The site on this target poses a problem of mixed chemistry. Its loops offer cysteines, glycines, a threonine and a phenylalanine, with much of the hydrogen bonding left to the backbone, while several arginines lie around them. A binder has to accommodate both the neutral loops and the charged surroundings.

The target is a BFD-like [2Fe-2S]-binding domain-containing protein from Planctomycetota: MKPDDNLCLCFHVSRRKVEQFIRVEQPRRASELSQCFGAGTGCGWCRPFLQRLFDSSQPDSESLPEPERYQSDRQDYRQQQSGER

The starting binder is an antibody Fv: VH: DVQLQESGPSLVKPSQTLSLTCSVTGDSVTSNLWSWIRKFPGNRLEYMGYVEADGETDYNPSLKSRISITRDTSKNQYYLDLNSVTTEDTATYYCANGSGSYWGQGTLVTVSA VL: DIVLTQSPATLSVTPGNSVSLSCRASQSIDSYLHWYQQKSHESPRLLIKAAYTLVSGIPSRFSGSGSGTDFTLSINSVETEDFGMYFCQQNYSPPRTFGGGTKLEIK

Predicted structure:
Amino acid sequence: MKPDDNLCLCFHVSRRKVEQFIRVEQPRRASELSQCFGAGTGCGWCRPFLQRLFDSSQPDSESLPEPERYQSDRQDYRQQQSGER
Amino acid sequence: DVQLQESGPSLVKPSQTLSLTCSVTGDSVTSNLWSWIRKFPGNRLEYMGYVEADGETDYNPSLKSRISITRDTSKNQYYLDLNSVTTEDTATYYCANGSGSYWGQGTLVTVSA
Amino acid sequence: DIVLTQSPATLSVTPGNSVSLSCRASQSIDSYLHWYQQKSHESPRLLIKAAYTLVSGIPSRFSGSGSGTDFTLSINSVETEDFGMYFCQQNYSPPRTFGGGTKLEIK
């Protein structure tokens, strides 16, 4: 996942915006990343990845999935949440 | 500065479709999560649903057979359609952004014969 | 659905006194809990985001605390402009839900 790829697909919040928020605002909990344009407050898929960036000493070096895999896995997650299965 | 404005009819007959428009300025309907909320008589708020930046929707299960939220990116508007209304759908309807930082002024819709 | 239970339903207070409003979630919502004020004939106004973060422009007499299931909105030295409805709202899991509200009124 490159810096300009969207980490939160619900709000189109890029990885770069989240990393910048972490650096500038120095949040005390990962849930404060919701203040970064609503990140993590849609379907909830991105929360584990927000937590990973929050916990990292070097968020820009974290290995996150490529956009196509990320989007595909999110669709599977949403299907499980909708109860259509 | 983000501004939201609801528009639509103030009176709808039972069994008809309630249709409202939210006009957005200062942000794009494709770059945020956009919501419809209503307030009933008696000060009860209900989160009706939202459309996400990628176009996906999520609807309150109590409404999912009757509700549709759509958008028009060229007009920078999003819409609420609520089918088969009854007098119980009488409420003030609000559009809002996903974080709740910006709200429209609200529009009262009365469902009456 | 995540149910938010607000108590008390009505809170009567003399201006200058302090109050606390409760919101309890039916399951853990971490800190994805937000507080709104709604005065008569106005749209809801976001006061506190993410349980404890004061929104820019909101007076510092407002504060929020809690995480998980139990949340509190505190108003130190209530002013006459503070009377109205207060709602908590969660955006942890769809559908997003509001609490039933607390009416803050003059004693």

All structures and binding effects here are computed, and none has been measured. Numbering runs sequentially along each chain. Binder residues are marked heavy or light, and each mutant is built on and compared with the incumbent, the best design so far.

At the outset, heavy CDR-H1 and CDR-H2 meet target Cys10, Phe11 and His12, with acidic side chains reaching target Arg74 and Arg78. The light chain covers target Arg28 to Gln35, along with Thr41 and Arg47.

There is reason to expect that heavy p.Gly98Ser with light p.Asn91Asp makes binding much weaker. In the incumbent, heavy Gly98 in CDR-H3 only grazes target Phe11, and light Asn91 in CDR-L3 rests against target Thr41. The mutant yields no reliable model of the complex. Crowding at the glycine or a charge beside the threonine could be responsible, and neither substitution is kept.

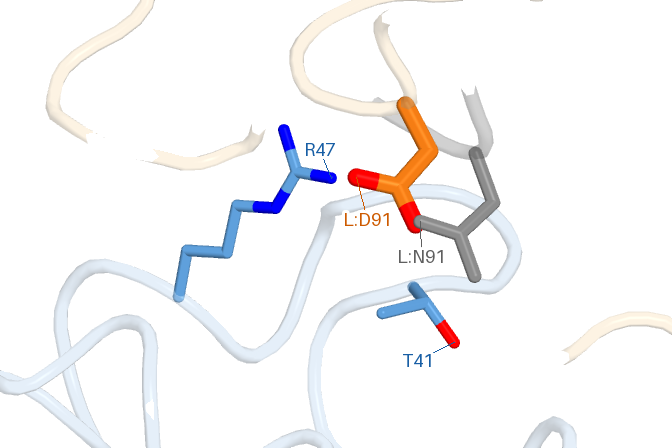
Light p.Asn91Asp near target Thr41 and Arg47, with the old side chain gray, the new one orange and target residues blue. These views use one predicted model apiece and draw its polar contacts as dashes; the description keeps to bonds found in a majority of the models.

Predicted binding under heavy p.Ser99Tyr and light p.Tyr52Asp is improved. Heavy Ser99 hardly reaches target Phe11, whereas the larger tyrosine lies against target Ser34 and Gly38. In CDR-L2, light Asp52 trades the ring's packing and its hydrogen bond to target Glu32 for salt bridges with target Arg28 and Arg29. It also sits near the like charge of Glu32, and light Asp30 loses its bridge to Arg29. The two contributions cannot be separated, and the pair becomes the incumbent.

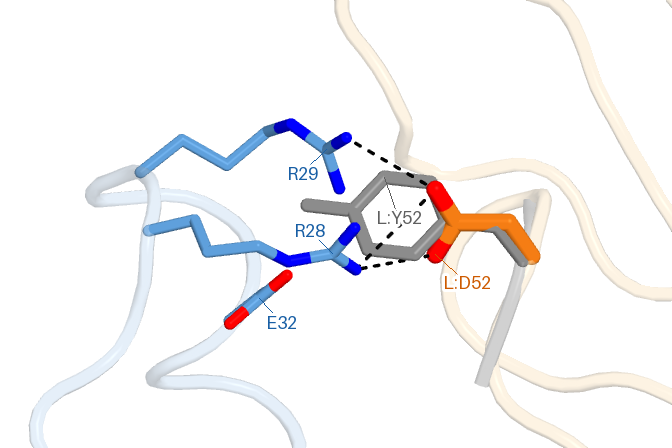
Light p.Tyr52Asp with target Arg28, Arg29 and Glu32.

The computed effect of heavy p.Gly98Tyr with light p.Tyr92Glu is strongly detrimental. Light Tyr92 had packed against target Arg47 and hydrogen-bonded to it through the backbone, but the mutant has no dependable pose. Both mutants that replace heavy Gly98 fare badly, hinting that space there is scarce, although each carries a second substitution.

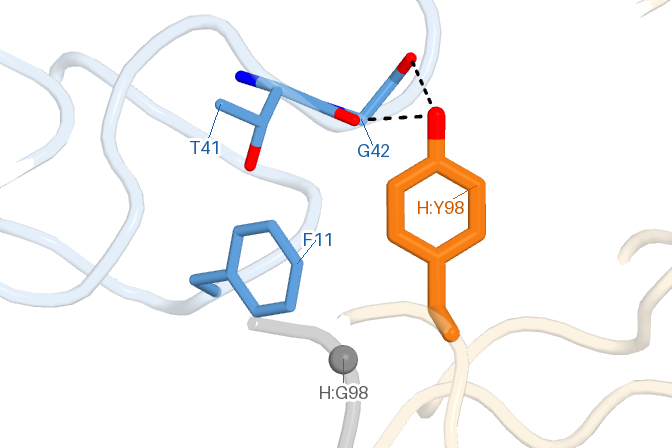
Heavy p.Gly98Tyr near target Phe11, Thr41 and Gly42.

For heavy p.Ala53Gln, the predicted outcome is a large loss of affinity. Heavy Ala53 in CDR-H2 makes a backbone-to-backbone hydrogen bond with target Cys10 and nestles against Phe11 and His12. With glutamine, the complex cannot be modelled with confidence. Main chains this close probably leave little room for a longer side chain.

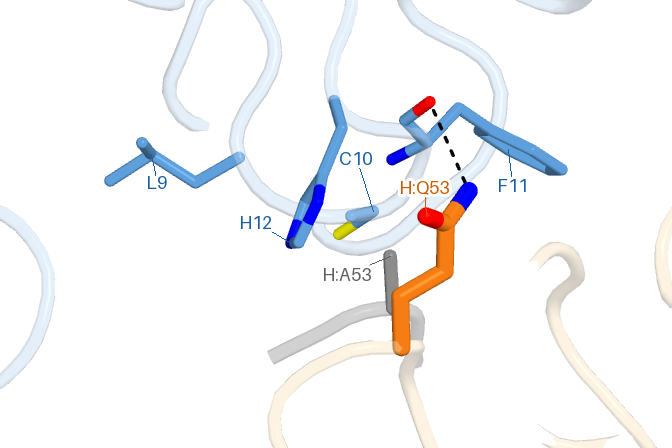
Heavy p.Ala53Gln beside target Leu9, Cys10, Phe11 and His12.

We can expect light p.Arg96Gly to weaken binding. Light Arg96 in CDR-L3 hydrogen-bonds to both the backbone and the side chain of target Thr41, while glycine keeps no steady contact. New contacts from heavy Tyr99 to target Phe37 and from the light Asn91 backbone to target Arg47 apparently do not compensate, so the arginine stays.

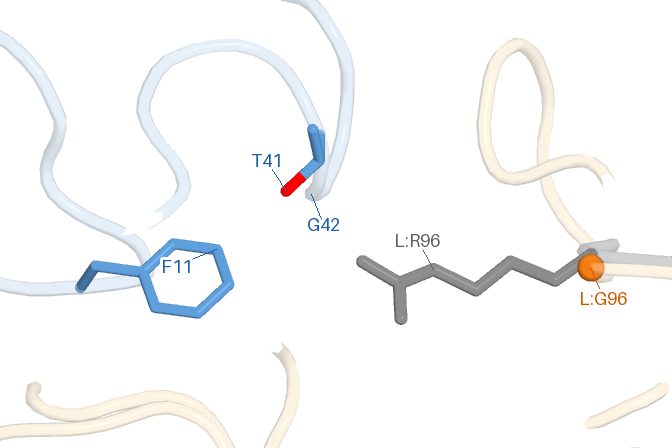
Light p.Arg96Gly near target Phe11, Thr41 and Gly42.

Modelled binding under heavy p.Ala53Asn is severely impaired. Asparagine is shorter than glutamine, yet again no credible pose replaces alanine's close fit against target Cys10 to His12. Even a modest polar side chain seems too much here, and alanine is retained.

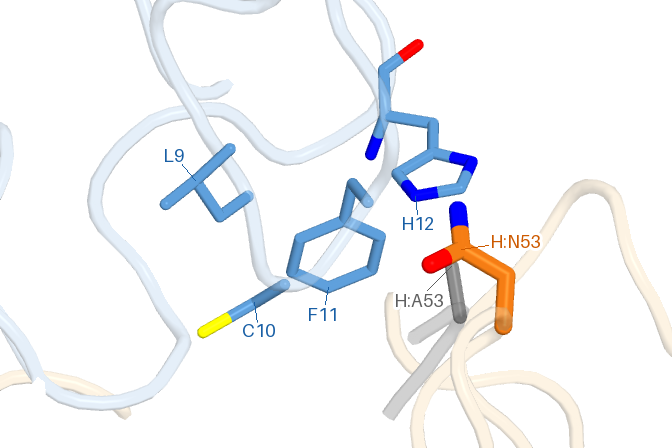
Heavy p.Ala53Asn beside target Leu9, Cys10, Phe11 and His12.

The predicted effect of light p.Arg96Tyr is detrimental. Tyrosine hydrogen-bonds to the backbone of target Thr41 and Gly42, giving up the bond to the threonine side chain, and the light Asn91 backbone again reaches target Arg47. Since hydrogen bonds to the loop are evidently not enough, arginine's positive charge or flexibility may matter. The incumbent stands.

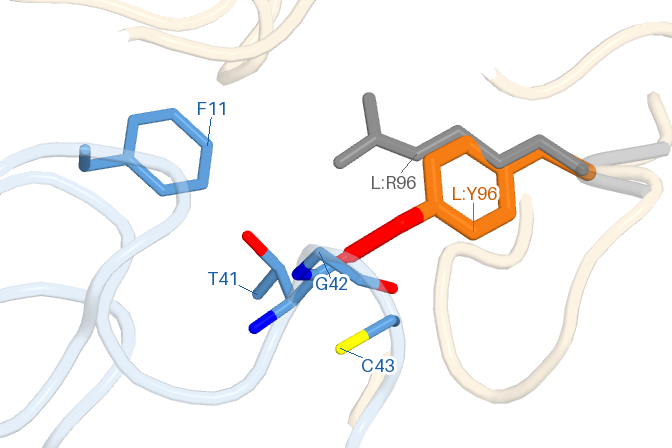
Light p.Arg96Tyr with target Phe11, Thr41, Gly42 and Cys43.

For heavy p.Asp58Glu with light p.Asn91Tyr, the prediction is essentially no change in affinity. Either acid at heavy 58 forms a salt bridge with target Arg85, and tyrosine leans on target Thr41 as asparagine does. The larger side chains find no new partners and are not adopted.

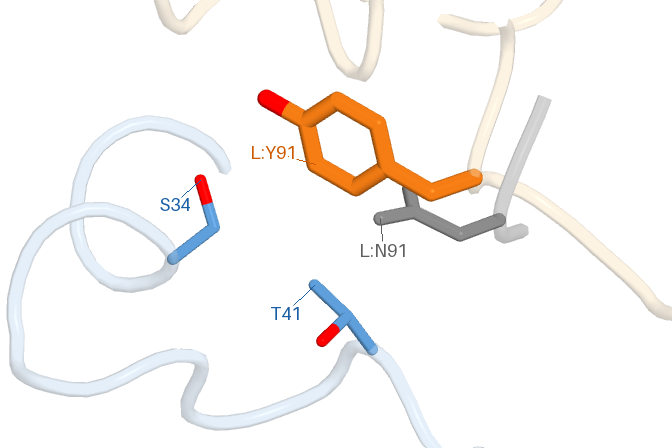
Light p.Asn91Tyr near target Ser34 and Thr41.

There is reason to expect that heavy p.Leu33Trp with heavy p.Asp54Gln makes binding far weaker. Heavy Leu33 had packed against target Phe11, and heavy Asp54 had paired with target Arg74. No trustworthy pose emerges for the mutant. The bulky indole, the lost charge or both could be the cause, and both original residues remain.

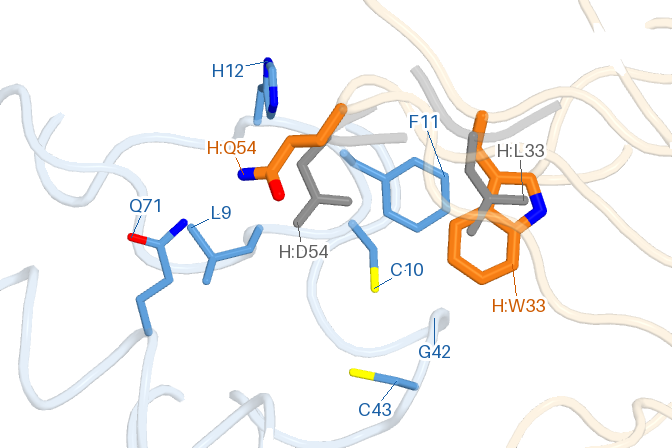
Heavy p.Leu33Trp and p.Asp54Gln among target Leu9 to His12, Gly42, Cys43 and Gln71.

Predicted binding under light p.Asn91Leu is improved. Leucine touches target Thr41 just as asparagine does, so the contacts alone do not explain the gain. A nonpolar side chain of similar size plausibly suits the threonine's methyl group and avoids the cost of stripping water from an amide. This mutant becomes the incumbent.

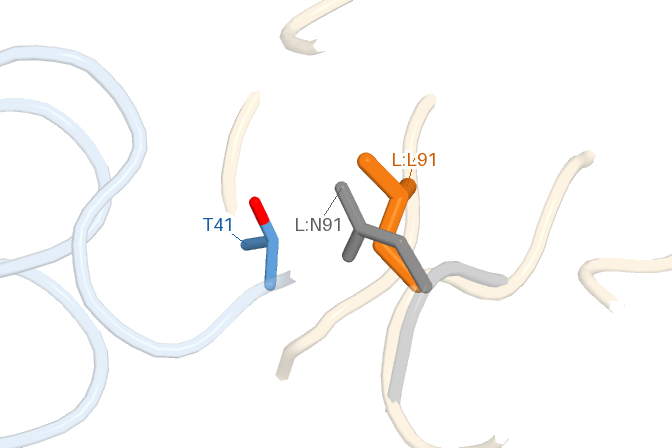
Light p.Asn91Leu against target Thr41.

The computed effect of heavy p.Ser31Arg with light p.Ser93Phe is neutral. Heavy Ser31 brushes target Phe11, and arginine finds no lasting partner. Light Phe93, unlike the serine, packs against target Gln81 and Arg85, and light Pro94 also meets Gln81. These contacts near the target's chain end bring no net benefit, perhaps because that stretch is mobile, and both serines stay.

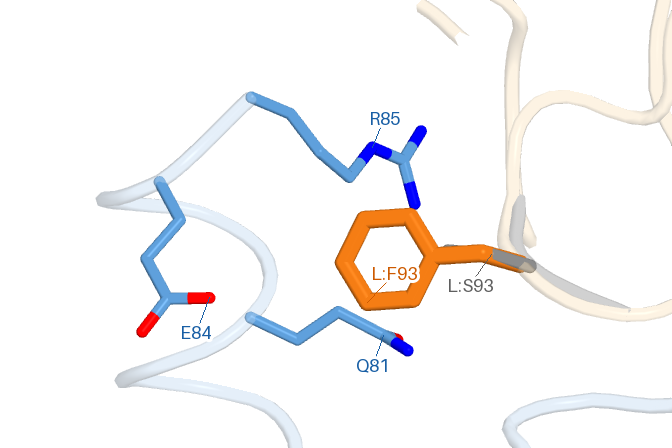
Light p.Ser93Phe near target Gln81, Glu84 and Arg85.

For heavy p.Ala53Ile with heavy p.Tyr99His, the predicted outcome is a loss of affinity. Isoleucine still touches target Phe11 and His12, but the backbone bond to Cys10 disappears. Histidine gives up tyrosine's hydrogen bond to target Ser34 and its packing on Ser34 and Gly38, turning to Phe11 and the Phe37 backbone. Nearby contacts shift too, with light Arg96 losing a bond to target Thr41. Either substitution may be to blame, and neither is kept.

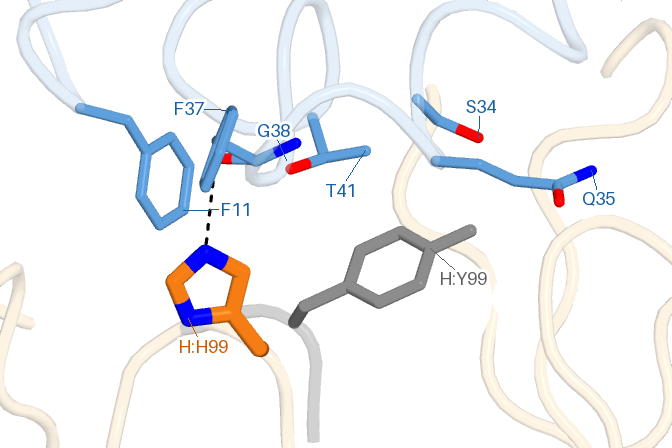
Heavy p.Tyr99His with target Phe11, Ser34, Gln35, Phe37, Gly38 and Thr41.

We can expect heavy p.Tyr50Phe to make binding neither stronger nor weaker. Both rings lie against target Gly42, suggesting that the hydroxyl is dispensable. Added contacts from heavy Tyr99 to target Gln35 and light Pro94 to target Arg85 do not tip the balance, and the incumbent holds.

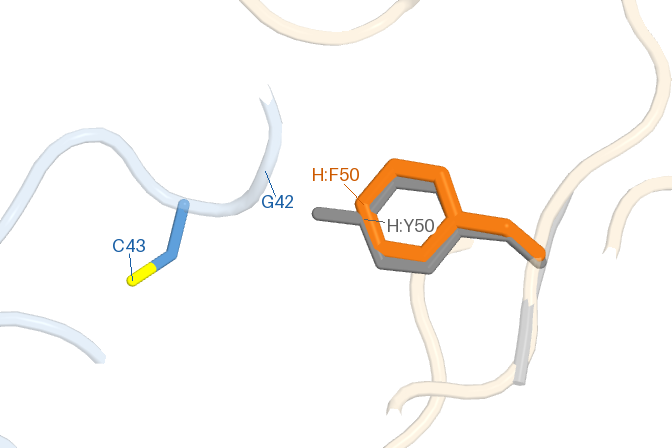
Heavy p.Tyr50Phe beside target Gly42 and Cys43.

Modelled binding under heavy p.Glu52Asp and light p.Asp52Tyr is improved. The shorter heavy-chain acid keeps its contact with target Cys10 and its salt bridge to Arg74, while heavy Asp54 gains a hydrogen bond to target His12 and heavy Glu56 packs against target Arg78. The restored light Tyr52 gives up two salt bridges, but packs against target Arg29 and Glu32 and hydrogen-bonds to the latter. Light Asp30 recovers its bridge to Arg29, though light Ser31 loses a bond there. A snugger CDR-H2 and relief of repulsion from Glu32 may both contribute, and the pair becomes the incumbent.

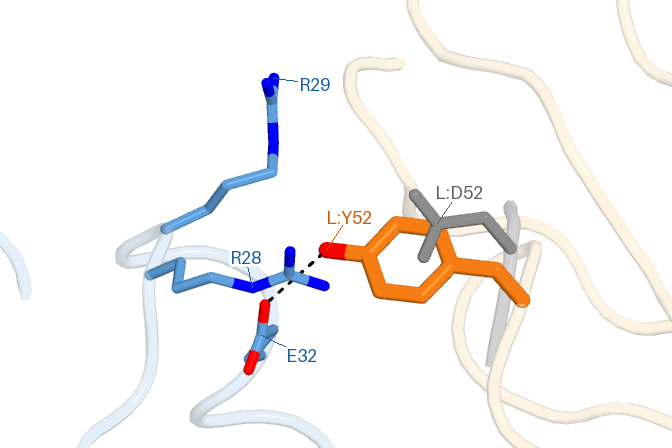
Light p.Asp52Tyr with target Arg28, Arg29 and Glu32.

The predicted effect of light p.Tyr92Asp with light p.Arg96Lys is neutral. Aspartate preserves the backbone bond to target Arg47 and replaces ring packing with a salt bridge. Lysine keeps only the bond to the backbone of target Thr41. The exchange seems roughly even and is not carried forward.

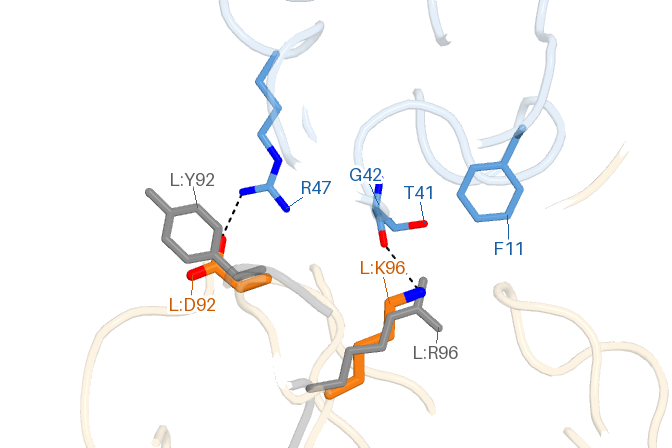
Light p.Arg96Lys and p.Tyr92Asp with target Phe11, Thr41, Gly42 and Arg47.

For light p.Arg96Lys alone, the computed outcome is no real change in affinity. Lysine again bonds to the backbone of target Thr41, and heavy Tyr99 now touches that residue. Given the results with glycine and tyrosine, a long, positively charged side chain appears to matter more than the bond to the threonine hydroxyl. The incumbent is unchanged.

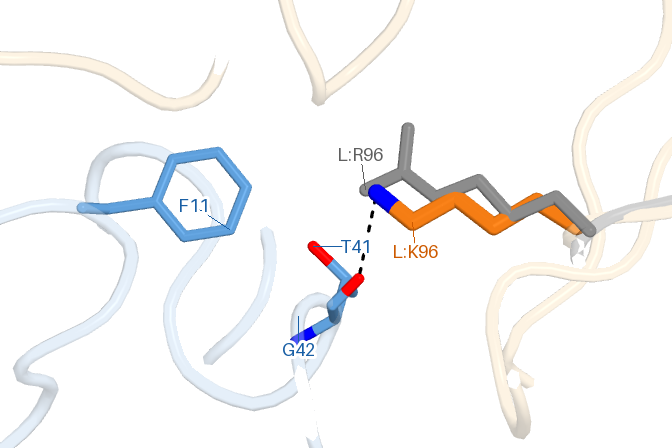
Light p.Arg96Lys near target Phe11, Thr41 and Gly42.

The best design overall carries heavy p.Glu52Asp, heavy p.Ser99Tyr and light p.Asn91Leu, with light Tyr52 back as it began. It has a confidently modelled interface and is predicted to bind far better than the starting antibody: VH: DVQLQESGPSLVKPSQTLSLTCSVTGDSVTSNLWSWIRKFPGNRLEYMGYVDADGETDYNPSLKSRISITRDTSKNQYYLDLNSVTTEDTATYYCANGYGSYWGQGTLVTVSA VL: DIVLTQSPATLSVTPGNSVSLSCRASQSIDSYLHWYQQKSHESPRLLIKAAYTLVSGIPSRFSGSGSGTDFTLSINSVETEDFGMYFCQQLYSPPRTFGGGTKLEIK

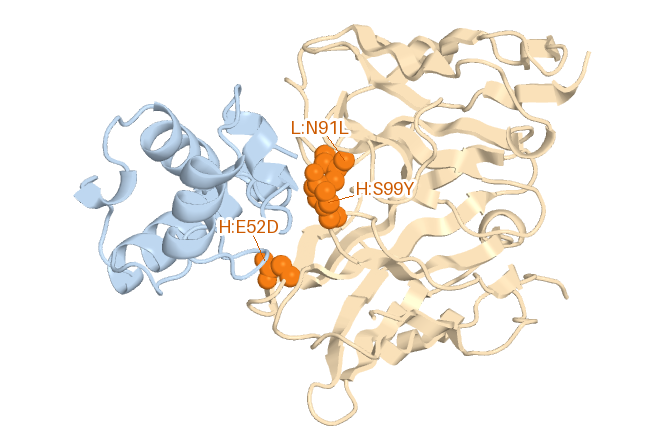
The final complex, with the target pale blue, the binder pale orange and side chains that differ from the start shown as orange spheres.

Against this target, the predictions favor a close fit to the loops: alanine at heavy 53 for backbone pairing with target Cys10, and a medium nonpolar residue at light 91 and a long basic one at light 96 for target Thr41. The favored design also has tyrosine at heavy 99 against target Ser34 and Gly38, tyrosine at light 52 beside target Glu32, and aspartate at heavy 52, although these were only tested in pairs. Acids at heavy 52, 54, 56 and 58 and light 30 answer the target's arginines, while light 92 accepts tyrosine or aspartate beside target Arg47.

The predictions argue against enlarging heavy Ala53 or putting glycine or tyrosine at light 96. Less certainly, they discourage replacing heavy Gly98, adding bulk at heavy 33, neutralizing heavy Asp54 or placing an acid at light 91. Extra contacts or salt bridges do not by themselves promise higher predicted affinity.